# A nanobody on the helices of ZapA

Our target was the cell division protein ZapA from Bacillaceae: MDQGSDKIKTVVTIYNQQYTVVGNERSEHVQEAATFINDKMKELKRSNPSLTGTQLAVLAALNISNDYIALKRANEKDED

Our starting binder was this nanobody: EVQLVESGGGLVQAGGSLRLSCVASGINSNLLYAAWYRQPPGNERDWVATILLTSTAYADSVKGRFTVSRDNAKNTLYLQMNSLEPEDTATYYCWDRRRGIWGQGTLVTVSS

The predicted pose of the binder on its target:
Amino acid sequence: MDQGSDKIKTVVTIYNQQYTVVGNERSEHVQEAATFINDKMKELKRSNPSLTGTQLAVLAALNISNDYIALKRANEKDED
Amino acid sequence: EVQLVESGGGLVQAGGSLRLSCVASGINSNLLYAAWYRQPPGNERDWVATILLTSTAYADSVKGRFTVSRDNAKNTLYLQMNSLEPEDTATYYCWDRRRGIWGQGTLVTVSS
């Protein structure tokens, strides 16, 4: 359900940096998404302490993208 | 239809542990993309933790104390809660994000 016609502004912190996200999603949703990225980056850093911030962000995005593709495939099977 | 049933709640002393379960039933039921929420007495429902396949995310207030996991063979989502504090007192809800459905909740009371 749309909570109105105005865009929603949410400030998130990912790996000690702030980002402003403007869109139609509720702030709680945006905060959860940011937490997913942040937690993945911290997990990757623990596993590989030499990774740079850029490497952490790219690997986190890749891991989450892989999960997205796997979920898409699972949803396609459920439709059979 | 898919139904979610939470269990494992109860009364526990501060510092204690509980494991909550959320069992999904119905055709094509699974918990590949699911979350735990909690509603403290007289307050709004707060996000606790999310699992998406292998990735997990936790609210800051529970990070390091709570662990979400899934048993695909049993279509069950778990929330292991350690080092419980009185502030963790709430009704805990399972949320199936793929299907947009909630369970009925299980009450956790943490006494000091």

The site was mostly helical. On ZapA, hydrophobic Phe36 and Leu71 lay among the acids Glu32, Asp39 and Asp67, with Asp78 in a nearby loop. The nanobody covered Phe36 and Asp67 with CDR2, while its CDR3 arginines paired with Glu32 and Asp78.

Nothing here was measured: every structure and outcome was predicted. Numbering runs sequentially along each chain and follows no antibody scheme. Each step mutated the current lead, the best design up to that point.

## CDR2 over Phe36 and Asp67

We began with p.Leu52Arg, replacing a leucine that rested against ZapA's Phe36, Asp67 and Leu71. Predicted affinity was lower. The nanobody could no longer be placed reliably, so we had no new contacts to read. A long, charged side chain probably suited this greasy spot poorly, despite the neighbouring acid.

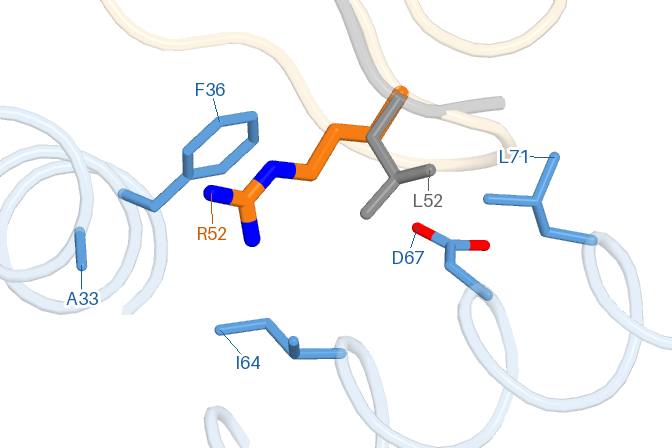
The p.Leu52Arg variant is laid onto the earlier pose, with the old side chain gray, the new one orange, and ZapA residues including Phe36, Asp67 and Leu71 blue. Only one of the repeated predictions is pictured each time, with dashes for its possible hydrogen bonds; some don't hold up in repeat predictions, and the text doesn't count them.

Next, p.Ser55Tyr replaced a serine that touched the target's Phe36 and hydrogen-bonded to Asp67 through both backbone and side chain. It was predicted to impair binding. No dependable arrangement emerged, perhaps because a bulky ring could not put its hydroxyl where serine had.

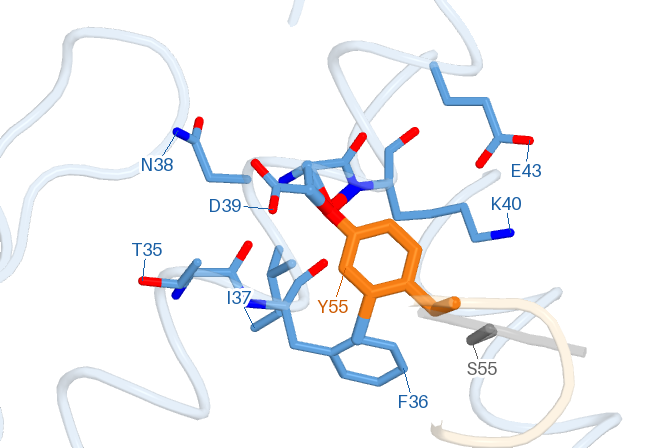
Here p.Ser55Tyr appears beside ZapA's Phe36, Asp39 and Lys40.

The third step combined p.Thr50Asn, p.Leu52Asn and p.Tyr58Gly. Besides Leu52's packing, it involved Thr50, which hydrogen-bonded to ZapA's Glu32 and touched Phe36, and Tyr58, whose backbone bonded to Asp39. Predicted affinity fell, and the complex became uncertain. Poorer hydrophobic cover for Phe36 was one possible cause among three simultaneous changes.

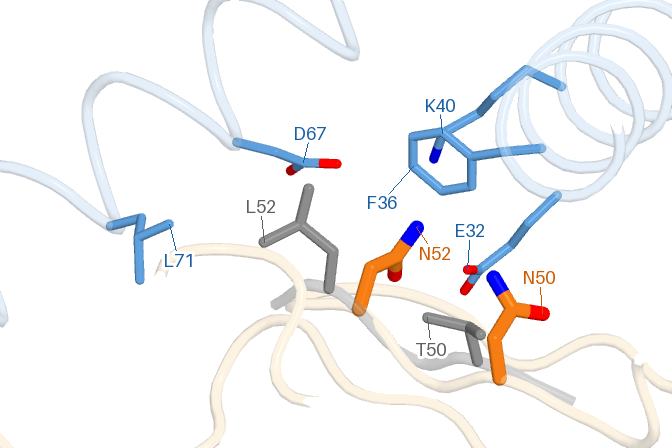
Mutations p.Leu52Asn and p.Thr50Asn are drawn with ZapA's Glu32, Phe36, Asp67 and Leu71.

Then p.Leu52Ala, at the same packing position, came with p.Leu32Thr, where a CDR1 leucine grazed the target's Leu71 and Ala74. The pair had lower predicted affinity and no clear placement. Alanine may have been too short to span ZapA's Phe36 and Leu71, although the CDR1 mutation could have contributed.

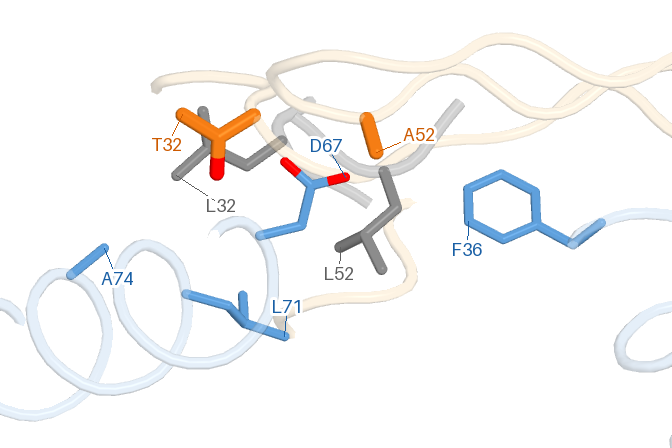
This view shows p.Leu52Ala and p.Leu32Thr near ZapA's Phe36, Leu71 and Ala74.

Step five brought p.Leu53Val, p.Ser55Lys and p.Ala57Tyr. Leu53 had lain against ZapA's Asp67, Ala70 and Leu71, Ser55 had bonded to its Asp67, and Ala57 had met its Thr35 and Phe36. Together they were predicted to impair binding, leaving the geometry unresolved. Crowding at binder positions 55 and 57 seemed plausible, but no mutation was isolated.

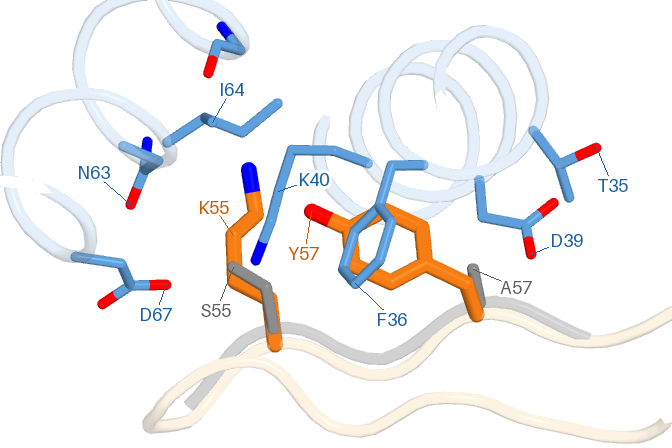
Overlaid on the earlier pose, p.Ala57Tyr and p.Ser55Lys appear with ZapA's Thr35, Phe36 and Asp67.

## The flanks near Asp78 and Asp39

In CDR3, p.Arg98Phe replaced an arginine with three jobs on the target: packing against Leu71, hydrogen-bonding to Asn75 and forming a salt bridge with Asp78. Predicted affinity was lower, without a trustworthy model of the complex. Phenylalanine could offer only the packing, which probably explained the loss.

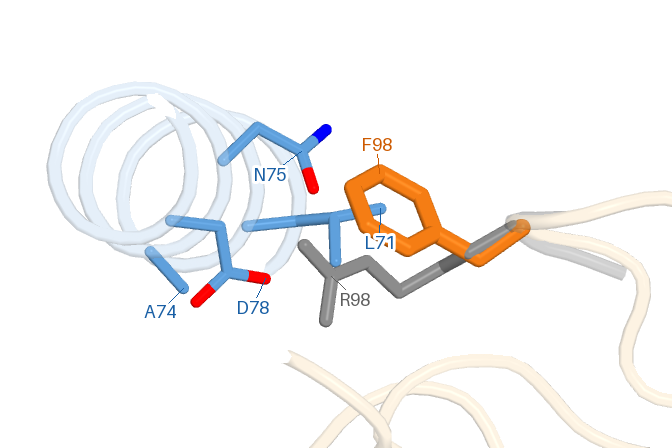
The p.Arg98Phe variant is superimposed on the earlier pose beside ZapA's Leu71, Asn75 and Asp78.

Still on the starting design, step seven paired p.Ser29Arg with p.Tyr58Ile. Ser29, in CDR1, had no lasting target contact, while Tyr58 made its backbone bond to ZapA's Asp39. Predicted affinity was much higher, and this became the current lead. Yet Arg29 found no steady partner and Ile58 kept the same bond. The contacts did not explain the gain, and neither mutation could be credited alone.

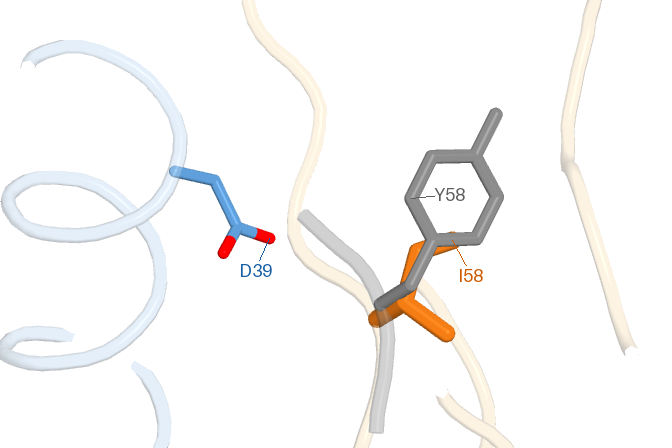
Here p.Tyr58Ile is shown with ZapA's Asp39.

## Along CDR2 and across to Leu71

Step eight made p.Thr56Arg and p.Ala57Leu. Thr56 had only brushed ZapA's Phe36 and Asp39, whereas Ala57 sat against its Thr35 and Phe36. The pair was predicted to impair binding severely, and no reliable placement remained. As with tyrosine earlier, position 57 may have lacked room for a larger residue.

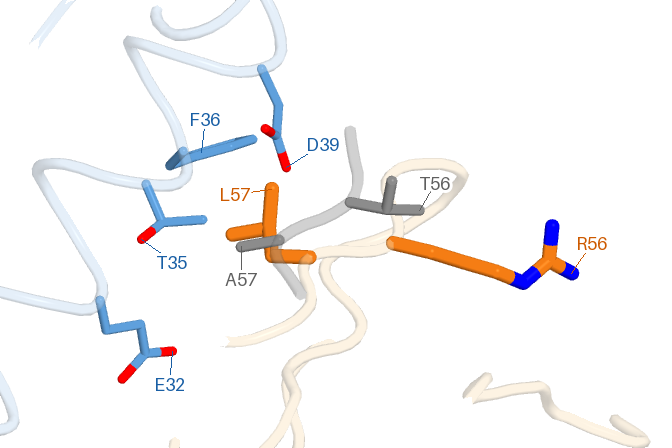
Mutations p.Ala57Leu and p.Thr56Arg appear near ZapA's Thr35, Phe36 and Asp39.

Next came p.Leu53Trp, p.Thr56Arg and p.Arg98Ser, changing the leucine against ZapA's Asp67 and Leu71, the peripheral threonine, and the arginine with three jobs. Predicted affinity was lower. Trp53 additionally reached the target's Ala70 and Ala74, Arg56 stayed marginal, and Ser98 merely skimmed Leu71 and Asn75. Losing Arg98's salt bridge and hydrogen bond may have outweighed any benefit from broader packing.

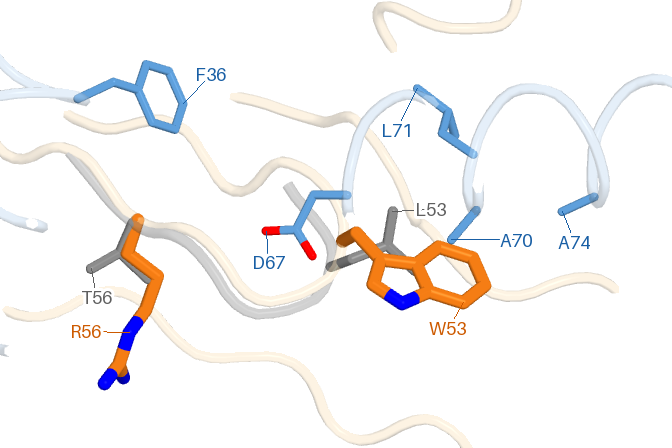
This view shows p.Leu53Trp and p.Thr56Arg with ZapA's Phe36, Asp67, Ala70, Leu71 and Ala74.

With p.Thr50Arg, the residue replaced was the threonine bonded to ZapA's Glu32 and tucked against Phe36. Predicted affinity dropped sharply, and the nanobody's position became unclear. Arginine can pair with glutamate, but here it was probably too long for the space.

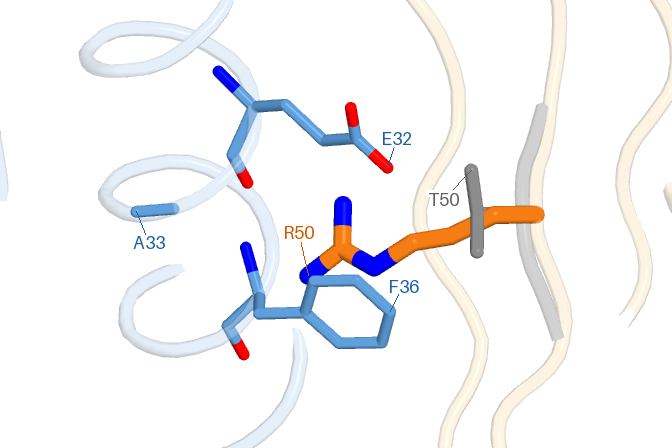
The p.Thr50Arg variant is laid onto the earlier pose near ZapA's Glu32, Ala33 and Phe36.

Step eleven tried p.Leu53Val alone, at the leucine touching the target's Asp67 and Leu71. This was predicted to improve binding and was carried forward. Val53 met Asp67 and Ala70, giving up Leu71; its compact, beta-branched shape may have fitted the helix better. That also pointed to the other two mutations as the trouble in step five.

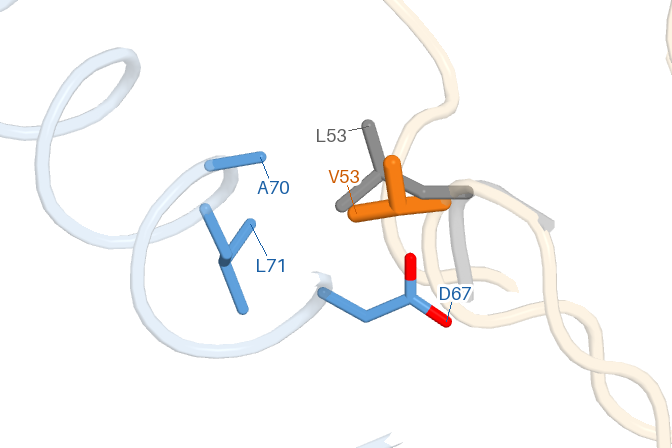
Here p.Leu53Val sits beside ZapA's Asp67, Ala70 and Leu71.

Then came p.Thr50Ser, p.Val53Met and p.Arg98Leu. In the current lead, Thr50 engaged ZapA's Glu32 and Phe36, Val53 its Asp67 and Ala70, and Arg98 its Leu71, Asn75, Asp78 and Ala74 backbone. Predicted affinity was much lower, with no convincing complex. Removing Arg98's polar contacts was again a suspect, though the three effects could not be separated.

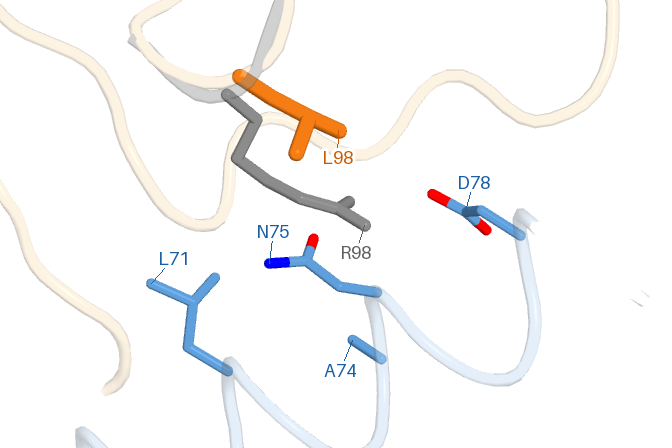
Overlaid on the earlier pose, p.Arg98Leu is drawn with ZapA's Leu71, Ala74, Asn75 and Asp78.

## The cluster around Asp67

The single mutation p.Leu52Ser replaced a leucine that now lay against ZapA's Phe36 and Asp67. It was predicted to impair binding greatly. Ser52 still touched Phe36 and gained a hydrogen bond to Asp67, and the binder's Thr54 gained packing against that aspartate. Those additions apparently could not replace leucine's hydrophobic bulk, consistent with the earlier substitutions here.

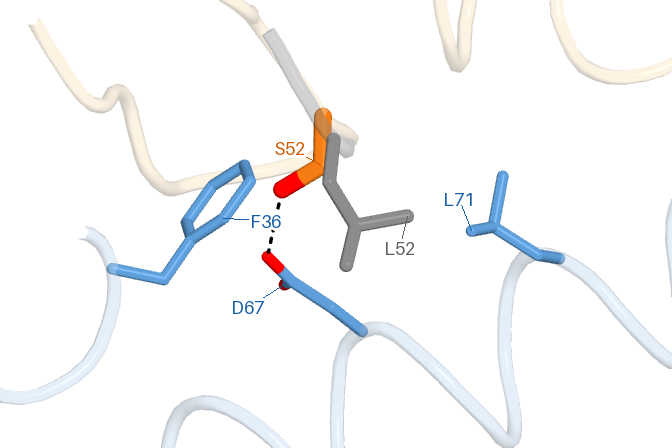
This close-up shows p.Leu52Ser with ZapA's Phe36, Asp67 and Leu71.

Step fourteen combined p.Leu52Glu, p.Thr54Tyr and p.Thr56Asn. Alongside that same leucine and the lightly engaged Thr56, it changed Thr54, whose backbone and side chain both bonded to the target's Asp67. Predicted affinity was far lower, and the interface could not be defined. Putting an acid beside Asp67 while removing a small hydrogen-bond donor was a likely cause.

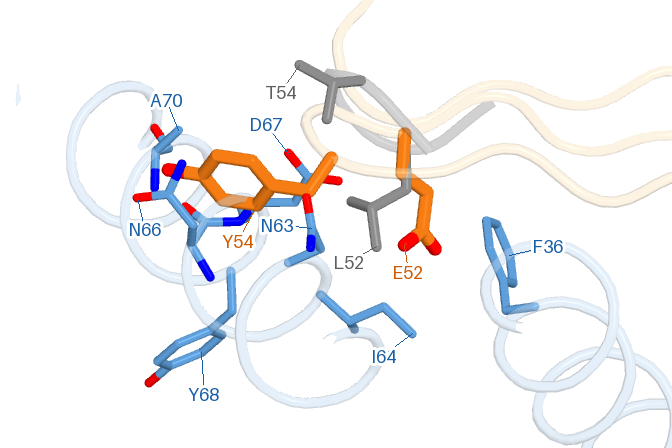
Mutations p.Thr54Tyr and p.Leu52Glu are superimposed on the earlier pose near ZapA's Phe36, Ile64, Asp67 and Ala70.

## The loops around Leu71 and the acidic tail

The next step spanned all three CDRs with p.Asn28Lys, p.Val53Ile and p.Arg97Lys. Asn28 had rested against ZapA's Asp78, Val53 against its Asp67 and Ala70, and Arg97 had paired with its Glu32. Predicted affinity was higher, making this the current lead. Ile53 kept valine's contacts and recovered the target's Leu71, Lys97 preserved the salt bridge, and Lys28 brushed Glu79 and Asp80. Fuller packing or added positive charge near the acidic tail may have helped, but neither was tested alone.

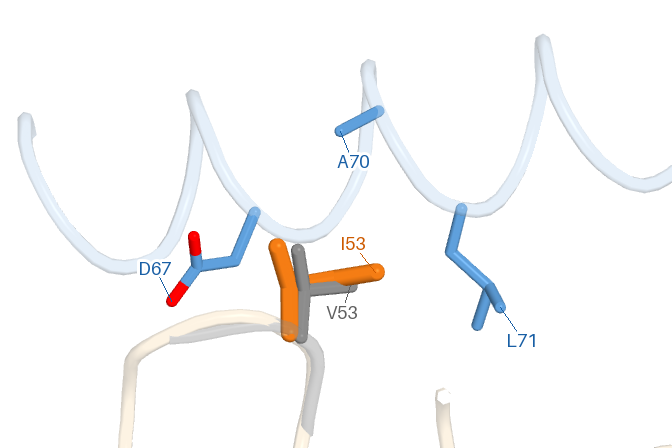
Here p.Val53Ile is drawn against ZapA's Asp67, Ala70 and Leu71.

Step sixteen made p.Tyr33Asp and p.Thr56Ile. Tyr33, in CDR1, had leaned on ZapA's Leu71, while Thr56 grazed its Phe36 and Asp39. The pair was predicted to impair binding strongly, and no secure placement emerged. Trading an aromatic ring for a negative charge probably suited neither Leu71 nor the acidic surroundings, though Ile56 could have shared the blame.

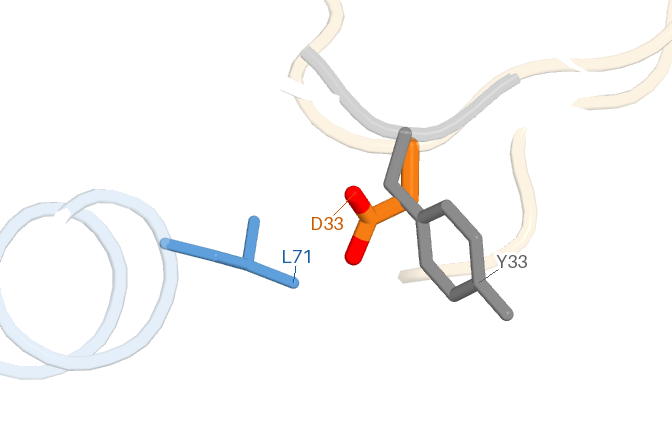
The p.Tyr33Asp variant is laid onto the earlier pose beside ZapA's Leu71.

## The whole interface

The best design overall came from step fifteen: EVQLVESGGGLVQAGGSLRLSCVASGIKRNLLYAAWYRQPPGNERDWVATILITSTAIADSVKGRFTVSRDNAKNTLYLQMNSLEPEDTATYYCWDKRRGIWGQGTLVTVSS

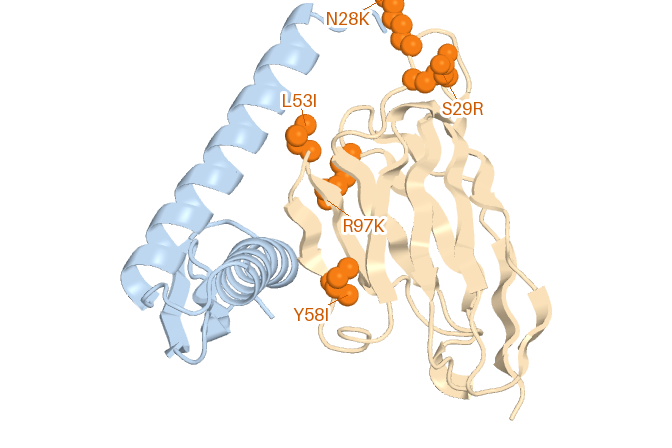
The final complex shows ZapA in pale blue and the nanobody in pale orange, with side chains that differ from the start as orange spheres.

It carried p.Asn28Lys, p.Ser29Arg, p.Leu53Ile, p.Tyr58Ile and p.Arg97Lys, with a confidently modelled interface and much higher predicted affinity than the start.

So what did ZapA want? The predictions favored hydrophobic cover for its Phe36 and Leu71, supplied by the binder's Leu52 and Tyr33, with beta-branched valine or isoleucine at 53. They favored small residues at close contacts: Thr50 bonding to the target's Glu32, Thr54 and Ser55 to its Asp67, and Ala57 against its Thr35 and Phe36. Around these, positive binder side chains met target acids, with Lys63 at Asp39, Lys97 at Glu32, and Arg98 and Arg99 at Asp78, although Lys63 and Arg99 were never varied. Arg29 and Ile58 were favored as a pair, for reasons unknown.

The predictions disfavored polar or charged replacements for Leu52, bulk at 50 or 55, and loss of Arg98. From combined mutations only, they also argued against enlarging 54 or 57 and placing an acid at 33.